# Reshaping a minibinder against a HIT domain protein

The binder covers a surface made of several loops and a short helical stretch, where prolines and other nonpolar side chains lie among positively charged arginines. This surface belongs to a HIT domain-containing protein from Actinomycetes, and the binder is a helical miniprotein of 75 residues.

Target sequence: MVSYGEFREVAGEAPDTGPQRPRTPRRPGCPFCLIVCGRAPATVLREWPETIAIRPRHGGVTAGHVLVIPRVHVADVAEDPVVSAATMLRAAELAAEAGDCNVITSRGPSATQTVRHLHLHLVPRAEGDGLLLPWTAVRPAGT

Starting binder: QAEKLSRAEVRRFIREAQRDNPGYNGQGSPEERARALRRIREALESGEGIDLEELDELFYYPARIDAEAILELLQ

This is the structural model for those sequences.
């Protein structure tokens, strides 16, 4: 395996510094790392020094669904709690601008994680939208 | 500094990417995928080789859906 250098991004700054980050993804083979470094396309909704918010590639599960993603590569919410906390901070800021919503992240294939780079789903909710949660999905037929 | 990957290194990259990010495979249009596969084939067959940055970009979106076809090129 060939790995790229450091995973932690220094807080970008200054127009005149030419902040075109090196276009080297932090983790080879990671689609979100390619997006963060600007080598893969995404609709970027917000940027912070340590986090990016993007539109899901296929429109998401509800209108306004957003992915909140740390720029450094960690596989999931458990790998580095400091990174997870910073990512949640930005998700909470976006949630404060939204109405009812869920903030969801998954770790591992049993939880349906299919990209091993931490991302938080901010999922706007509305009455009757039909989207199930673990506790709403367990109601048996006829109850 | 673009060092070319060995065939074994290309195979490892593809298998690790499929293992780690299975839900991202197969997102490009058929035309995009074919174009990426042709580029990879040309690089491997010509002896030019391919470096990690180019492979990562080509494999990312348009080429990921044909990982098996790329692995066949590496036989």

All structures and binding outcomes here come from computation, and none has been measured. Each step makes one or more swaps in the template, the best design so far, and is judged against it.

## Step 1: Q27N + L52I + E57Y

In a word, the prediction for Q27N + L52I + E57Y is worse. In the template, Q27 hydrogen-bonds to target H58, L52 rests on target P28, and E57 forms a salt bridge with target R39. Tyrosine cannot supply that charge, but the variant has no reliable pose, and no single swap can be blamed.

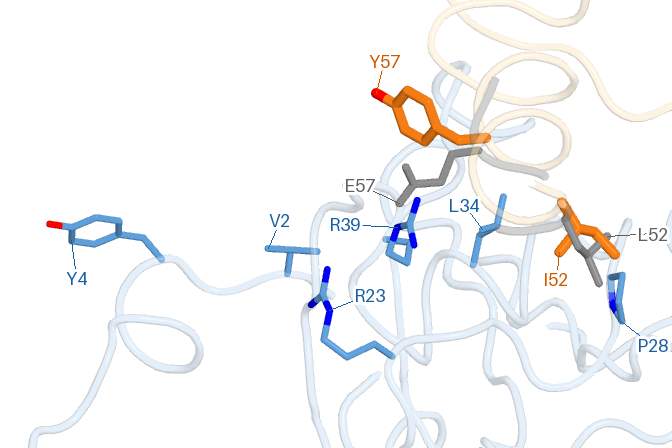
E57Y and L52I near target P28, L34 and R39, with old side chains gray, new ones orange and target residues blue. Throughout, dashed lines are the polar contacts of just the one model drawn; the text goes by what most predictions agree on, which may be fewer bonds.

## Step 2: E16N + E57R + Y60Q

With E16N + E57R + Y60Q, predicted binding weakens. Binder E16 has no steady partner, but E57R sets a positive charge where target R39 met a negative one, and Y60Q removes the ring covering target P31 and L34. Either could hurt, though the new placement is too uncertain to tell.

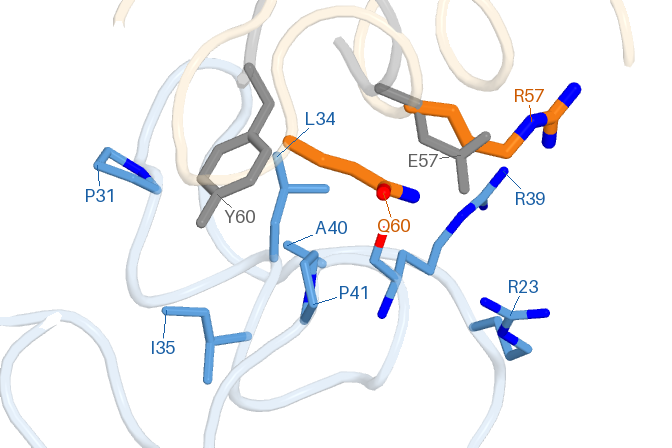
Y60Q and E57R, overlaid on the earlier pose, near target P31, L34 and R39.

## Step 3: Q27M

The computed affinity of the Q27M variant, set against the template, comes out behind. Methionine lacks the amide that lets glutamine hydrogen-bond to target H58. Losing that bond is a plausible cause, but no dependable pose confirms it.

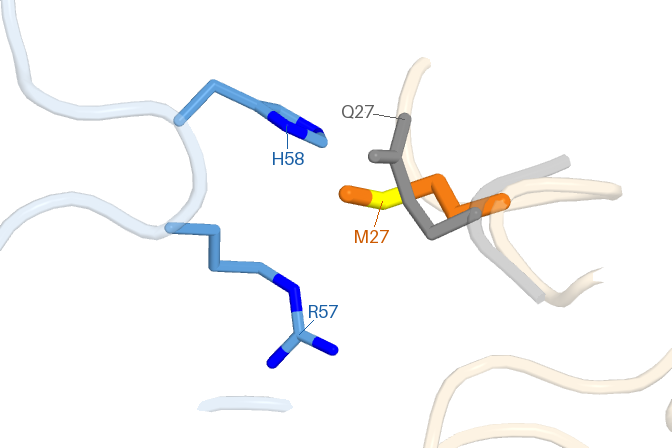
Q27M, overlaid on the earlier pose, beside target R57 and H58.

## Step 4: L5A + N21M + R64Y

L5A + N21M + R64Y weakens modelled binding to the target. Of the three binder residues, only N21 makes steady contact, hydrogen-bonding to the backbone of target G29 and R116 and lying against P31 and V115. Methionine is therefore the suspect, though it is not tested alone and the variant's pose is unresolved.

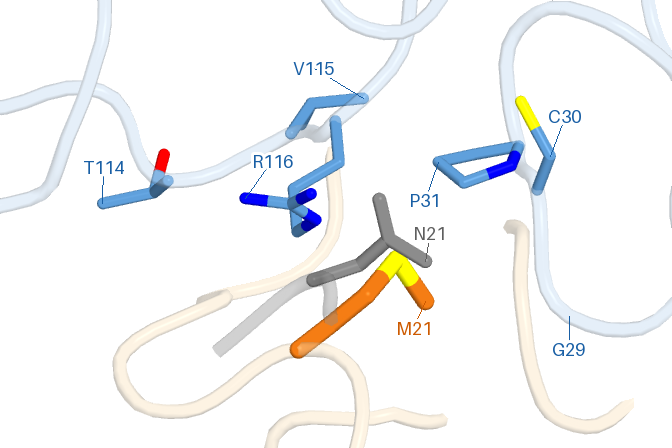
N21M among target G29, P31, V115 and R116.

## Step 5: Y24W

When you put Y24W into the binder, predicted affinity roughly holds. Tyrosine in this loop touches target P31, R57 and V115, and tryptophan keeps those partners while also reaching F32. The larger ring fits without a clear benefit, so the template stays as it is.

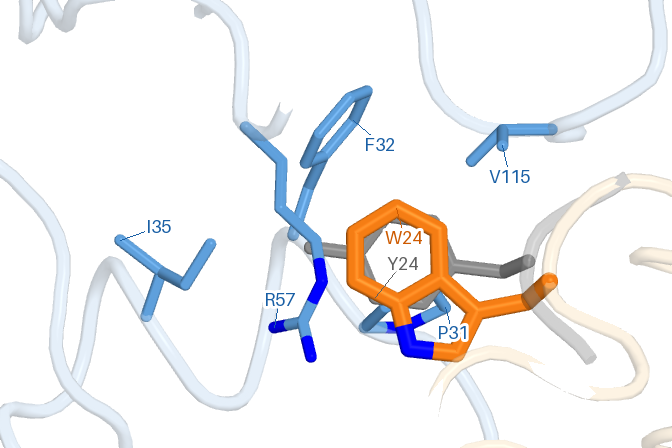
Y24W beside target P31, F32, R57 and V115.

## Step 6: P22A

The one-word forecast for P22A is worse. Binder P22 leans on target T114, and the alanine variant finds no trustworthy pose. Proline restricts the backbone, so it may also help to position its neighbour N21.

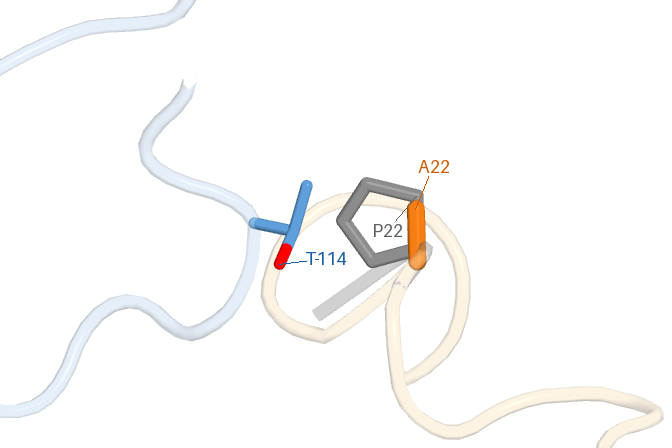
P22A next to target T114.

## Step 7: F13Y + A17R + Y60D

With F13Y + A17R + Y60D, binding is expected to weaken. In the binder's first helix, F13 sits against target G29 and A17 only grazes it, so larger residues might crowd that loop. Y60D also offers a charge to nonpolar target P31 and L34. Without a credible pose, both explanations remain guesses.

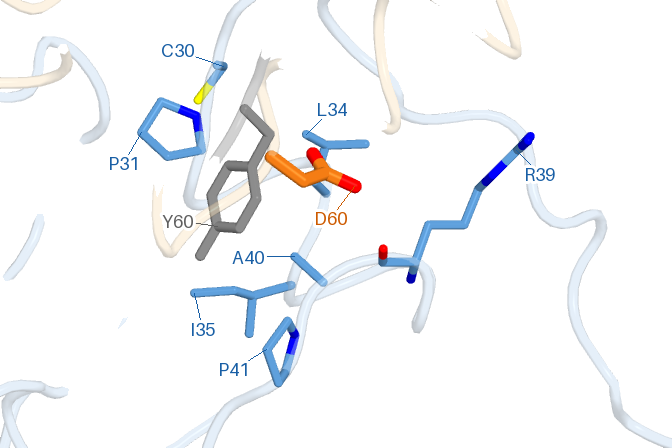
Y60D, overlaid on the earlier pose, near target P31, L34 and I35.

## Step 8: E53F

The E53F variant trails the template in predicted affinity. Binder E53, one helical turn from E57, shares the job of pairing with target R39. Phenylalanine cannot form that salt bridge, which probably matters, although the variant cannot be placed with confidence.

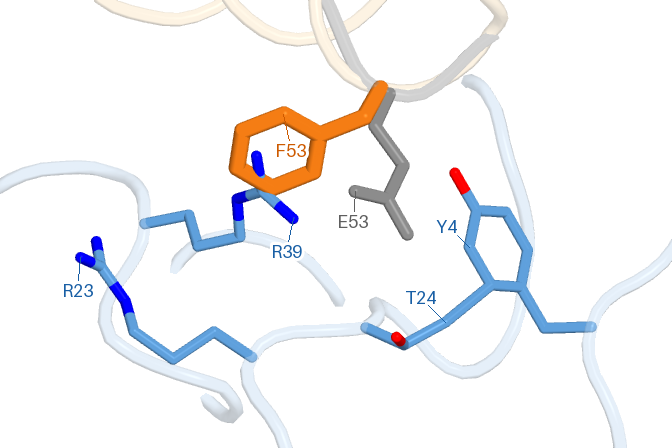
E53F, overlaid on the earlier pose, near target R23 and R39.

## Step 9: D20E + Y24W + P62L

D20E + Y24W + P62L greatly strengthens predicted binding, and this variant becomes the template. Binder E20 keeps the salt bridge to target R116 but gives up aspartate's backbone hydrogen bond and packing there. Binder W24 lies on target P31 and V115, no longer touching R57, while L62 has no steady target contact.

Elsewhere, binder A17 settles against target G29, and binder Q27 now packs against target R57 and makes a backbone hydrogen bond with it. Since Y24W alone is neutral, the gain presumably needs one or both of the other swaps, but the contacts do not reveal which.

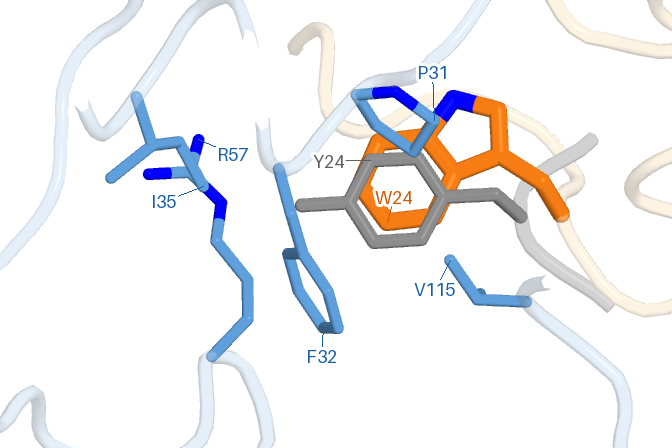
Y24W with target P31, F32, R57 and V115.

## Step 10: A8E + Q27M + D56E

When you put A8E + Q27M + D56E into the binder, computed affinity falls. Binder position 8 stays out of contact, and M27 preserves glutamine's contacts with target R57. Binder D56, in helix 3, packs against target P28 and L34 and hydrogen-bonds to the G29 backbone. Glutamate keeps only P28 and gains a salt bridge to target R39. Binder A17 and N21 also lose contacts with G29, and L52 leaves P28, suggesting a looser grip on that loop.

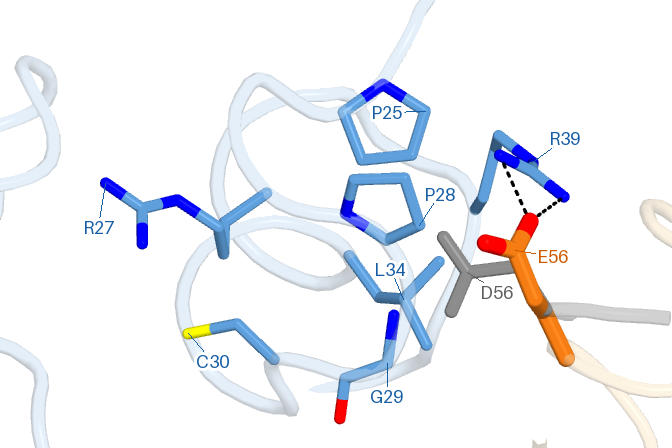
D56E near target P28, G29, L34 and R39.

## Step 11: D56E

Summed up briefly, D56E alone is predicted to be far worse. Glutamate forms salt bridges with target R26 and R39 but abandons P28, L34 and the G29 backbone. Binder L52 and N21 lose packing on target P28 and V115, respectively, and new polar contacts from binder E20 and E53 do not compensate. The charge is unchanged, so aspartate's shorter reach appears to be what suits this spot.

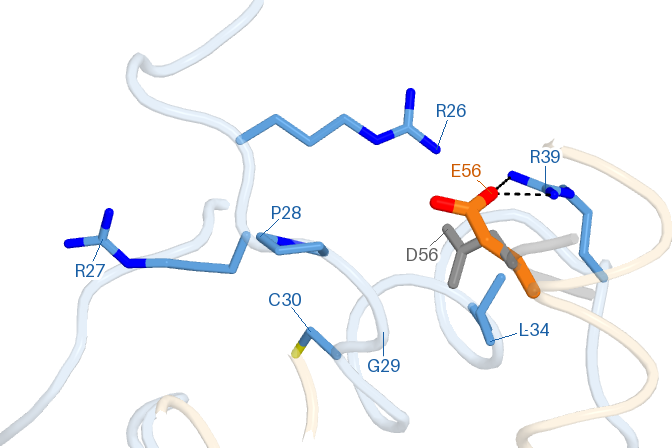
D56E with target R26, P28, G29, L34 and R39.

## Step 12: Q27E

With Q27E, predicted binding improves, and the swap joins the template. Glutamate retains glutamine's packing and backbone hydrogen bond with target R57, then adds a salt bridge to it and a hydrogen bond to target H58. Being nearly the same shape, it seems to supply a complementary charge without disturbing the fit.

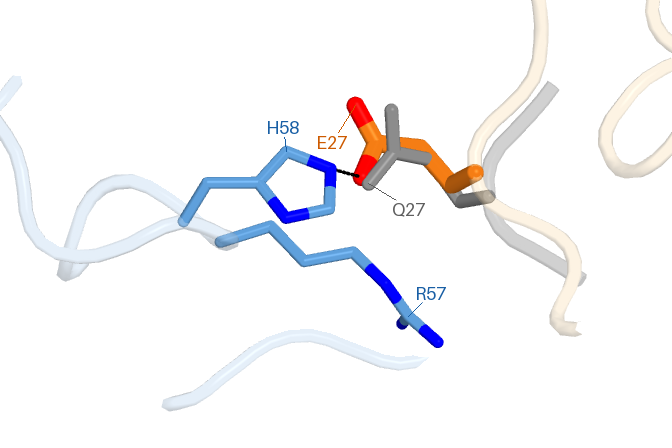
Q27E beside target R57 and H58.

## Step 13: F13A + E20D + W24Y

The modelled affinity of F13A + E20D + W24Y comes out far behind the template's. Alanine loses the hold that binder F13 has on target P28 and G29. Binder D20 pairs with target R27 in place of R116, while Y24 keeps tryptophan's partners, target P31 and V115. The lost ring and the redirected salt bridge are both candidates, and this step cannot separate them.

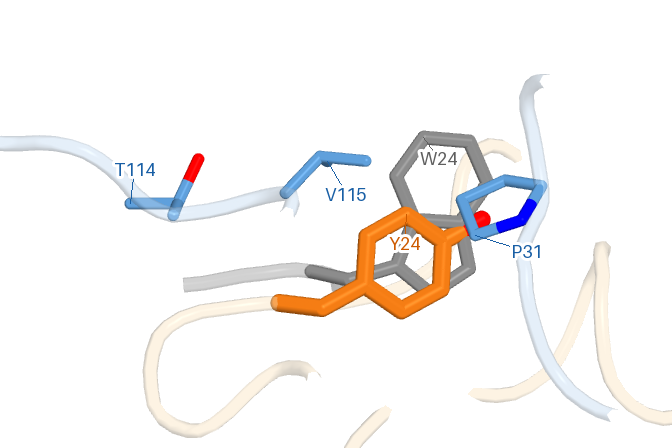
W24Y near target P31, T114 and V115.

## Step 14: D56W

D56W sharply weakens predicted binding to the target. Tryptophan keeps the packing on target P28 and L34 and adds P25, but the hydrogen bond to the G29 backbone disappears. Glutamate loses the same bond, which suggests that neither extra surface nor extra salt bridges can replace it.

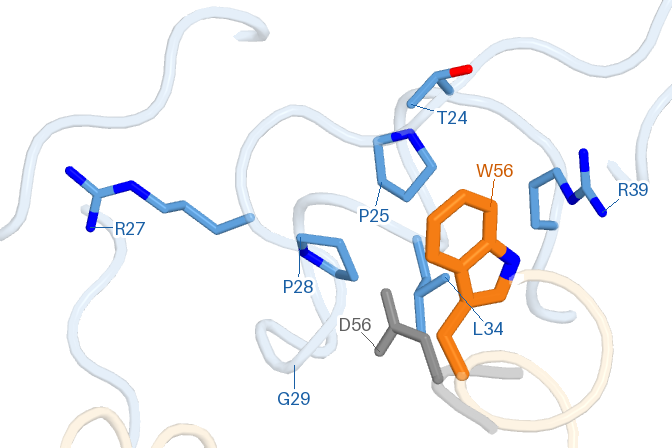
D56W among target P25, P28, G29 and L34.

## Step 15: N21D + E27H + L52Y

When you put N21D + E27H + L52Y into the binder, expected affinity falls steeply. Aspartate lacks the hydrogen-bond donor that binder N21 can offer the target backbone, histidine removes the negative charge facing target R57, and tyrosine adds bulk at target P28. No convincing pose emerges to apportion the loss.

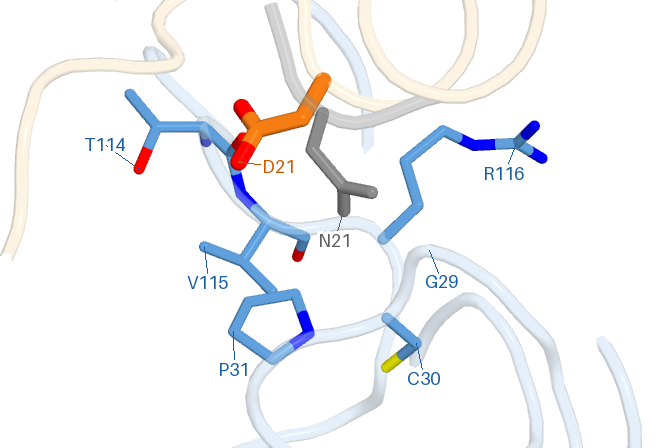
N21D, overlaid on the earlier pose, near target G29, V115 and R116.

## Step 16: F13I + E32S + L52F

The computed verdict on F13I + E32S + L52F is much worse. Binder I13 only brushes target P28, where phenylalanine covered P28 and G29, and E32S removes a faint contact with target R57. Binder F52 touches target R26 as well as P28, but the whole binder shifts. Despite some new packing, binder N21, D56 and Y60 lose contact with target V115, L34 and I35, respectively.

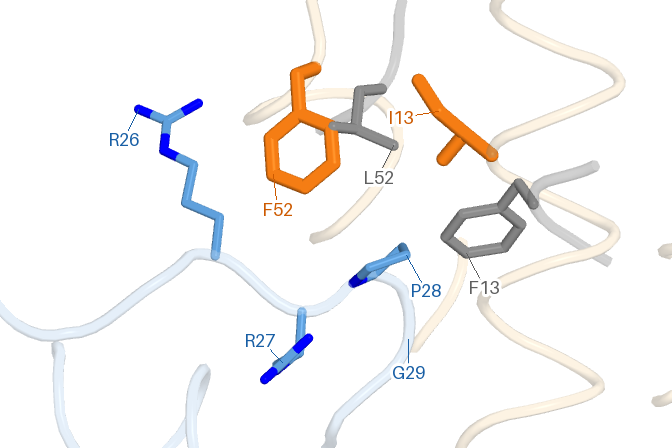
L52F and F13I around target R26, P28 and G29.

## Step 17: L52F

With L52F alone, modelled binding weakens greatly. Phenylalanine still touches target P28, as leucine does, yet the binder again shifts. Binder E16 and F59 gain contacts, while F13 loses target G29, N21 loses V115 and D56 loses P28. The ring probably does not fit where leucine does, and this swap could account for much of the previous step's loss.

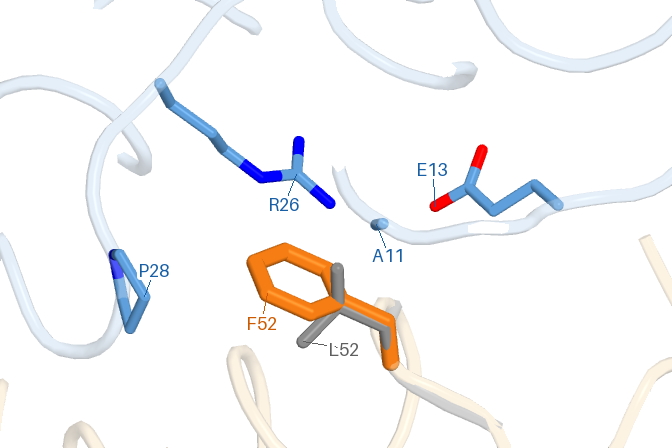
L52F near target R26 and P28, with the old binder overlaid on the new pose.

## What this target wants from a binder

The best design is the template from step 12, carrying D20E + Y24W + Q27E + P62L. It is predicted to bind far better than the starting binder, with a confidently modelled interface.

Final binder: QAEKLSRAEVRRFIREAQRENPGWNGEGSPEERARALRRIREALESGEGIDLEELDELFYYLARIDAEAILELLQ

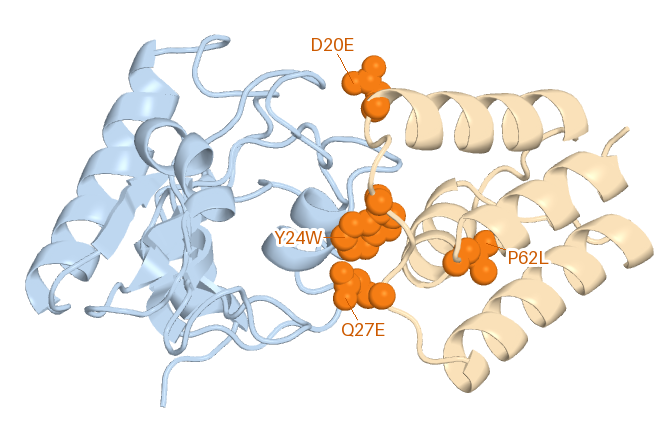
The final complex, with the target pale blue, the binder pale orange and side chains that differ from the start as orange spheres.

The predictions favor a close fit around target P28 and G29. Binder F13 and L52 supply nonpolar packing there, while the short polar side chains of N21 and D56 hydrogen-bond to the target backbone. Binder P22 is also worth keeping, perhaps for the shape of its loop.

Aromatic rings cover the adjoining nonpolar surface, with binder W24 on target P31 and V115, Y60 across P31, L34, I35, A40 and P41, and Y61 on P41. Acidic residues meet the arginines: binder E20 pairs with target R116, E27 with R57, and E53 and E57 with R39. Single swaps support the acids at 27 and 53, whereas the evidence for binder positions 13, 20, 21, 57 and 60 comes from combined swaps.

The predictions disfavor removing these acids or enlarging binder positions 52 and 56. At those two positions, the new contacts a bigger side chain brings appear not to repay the ones it displaces.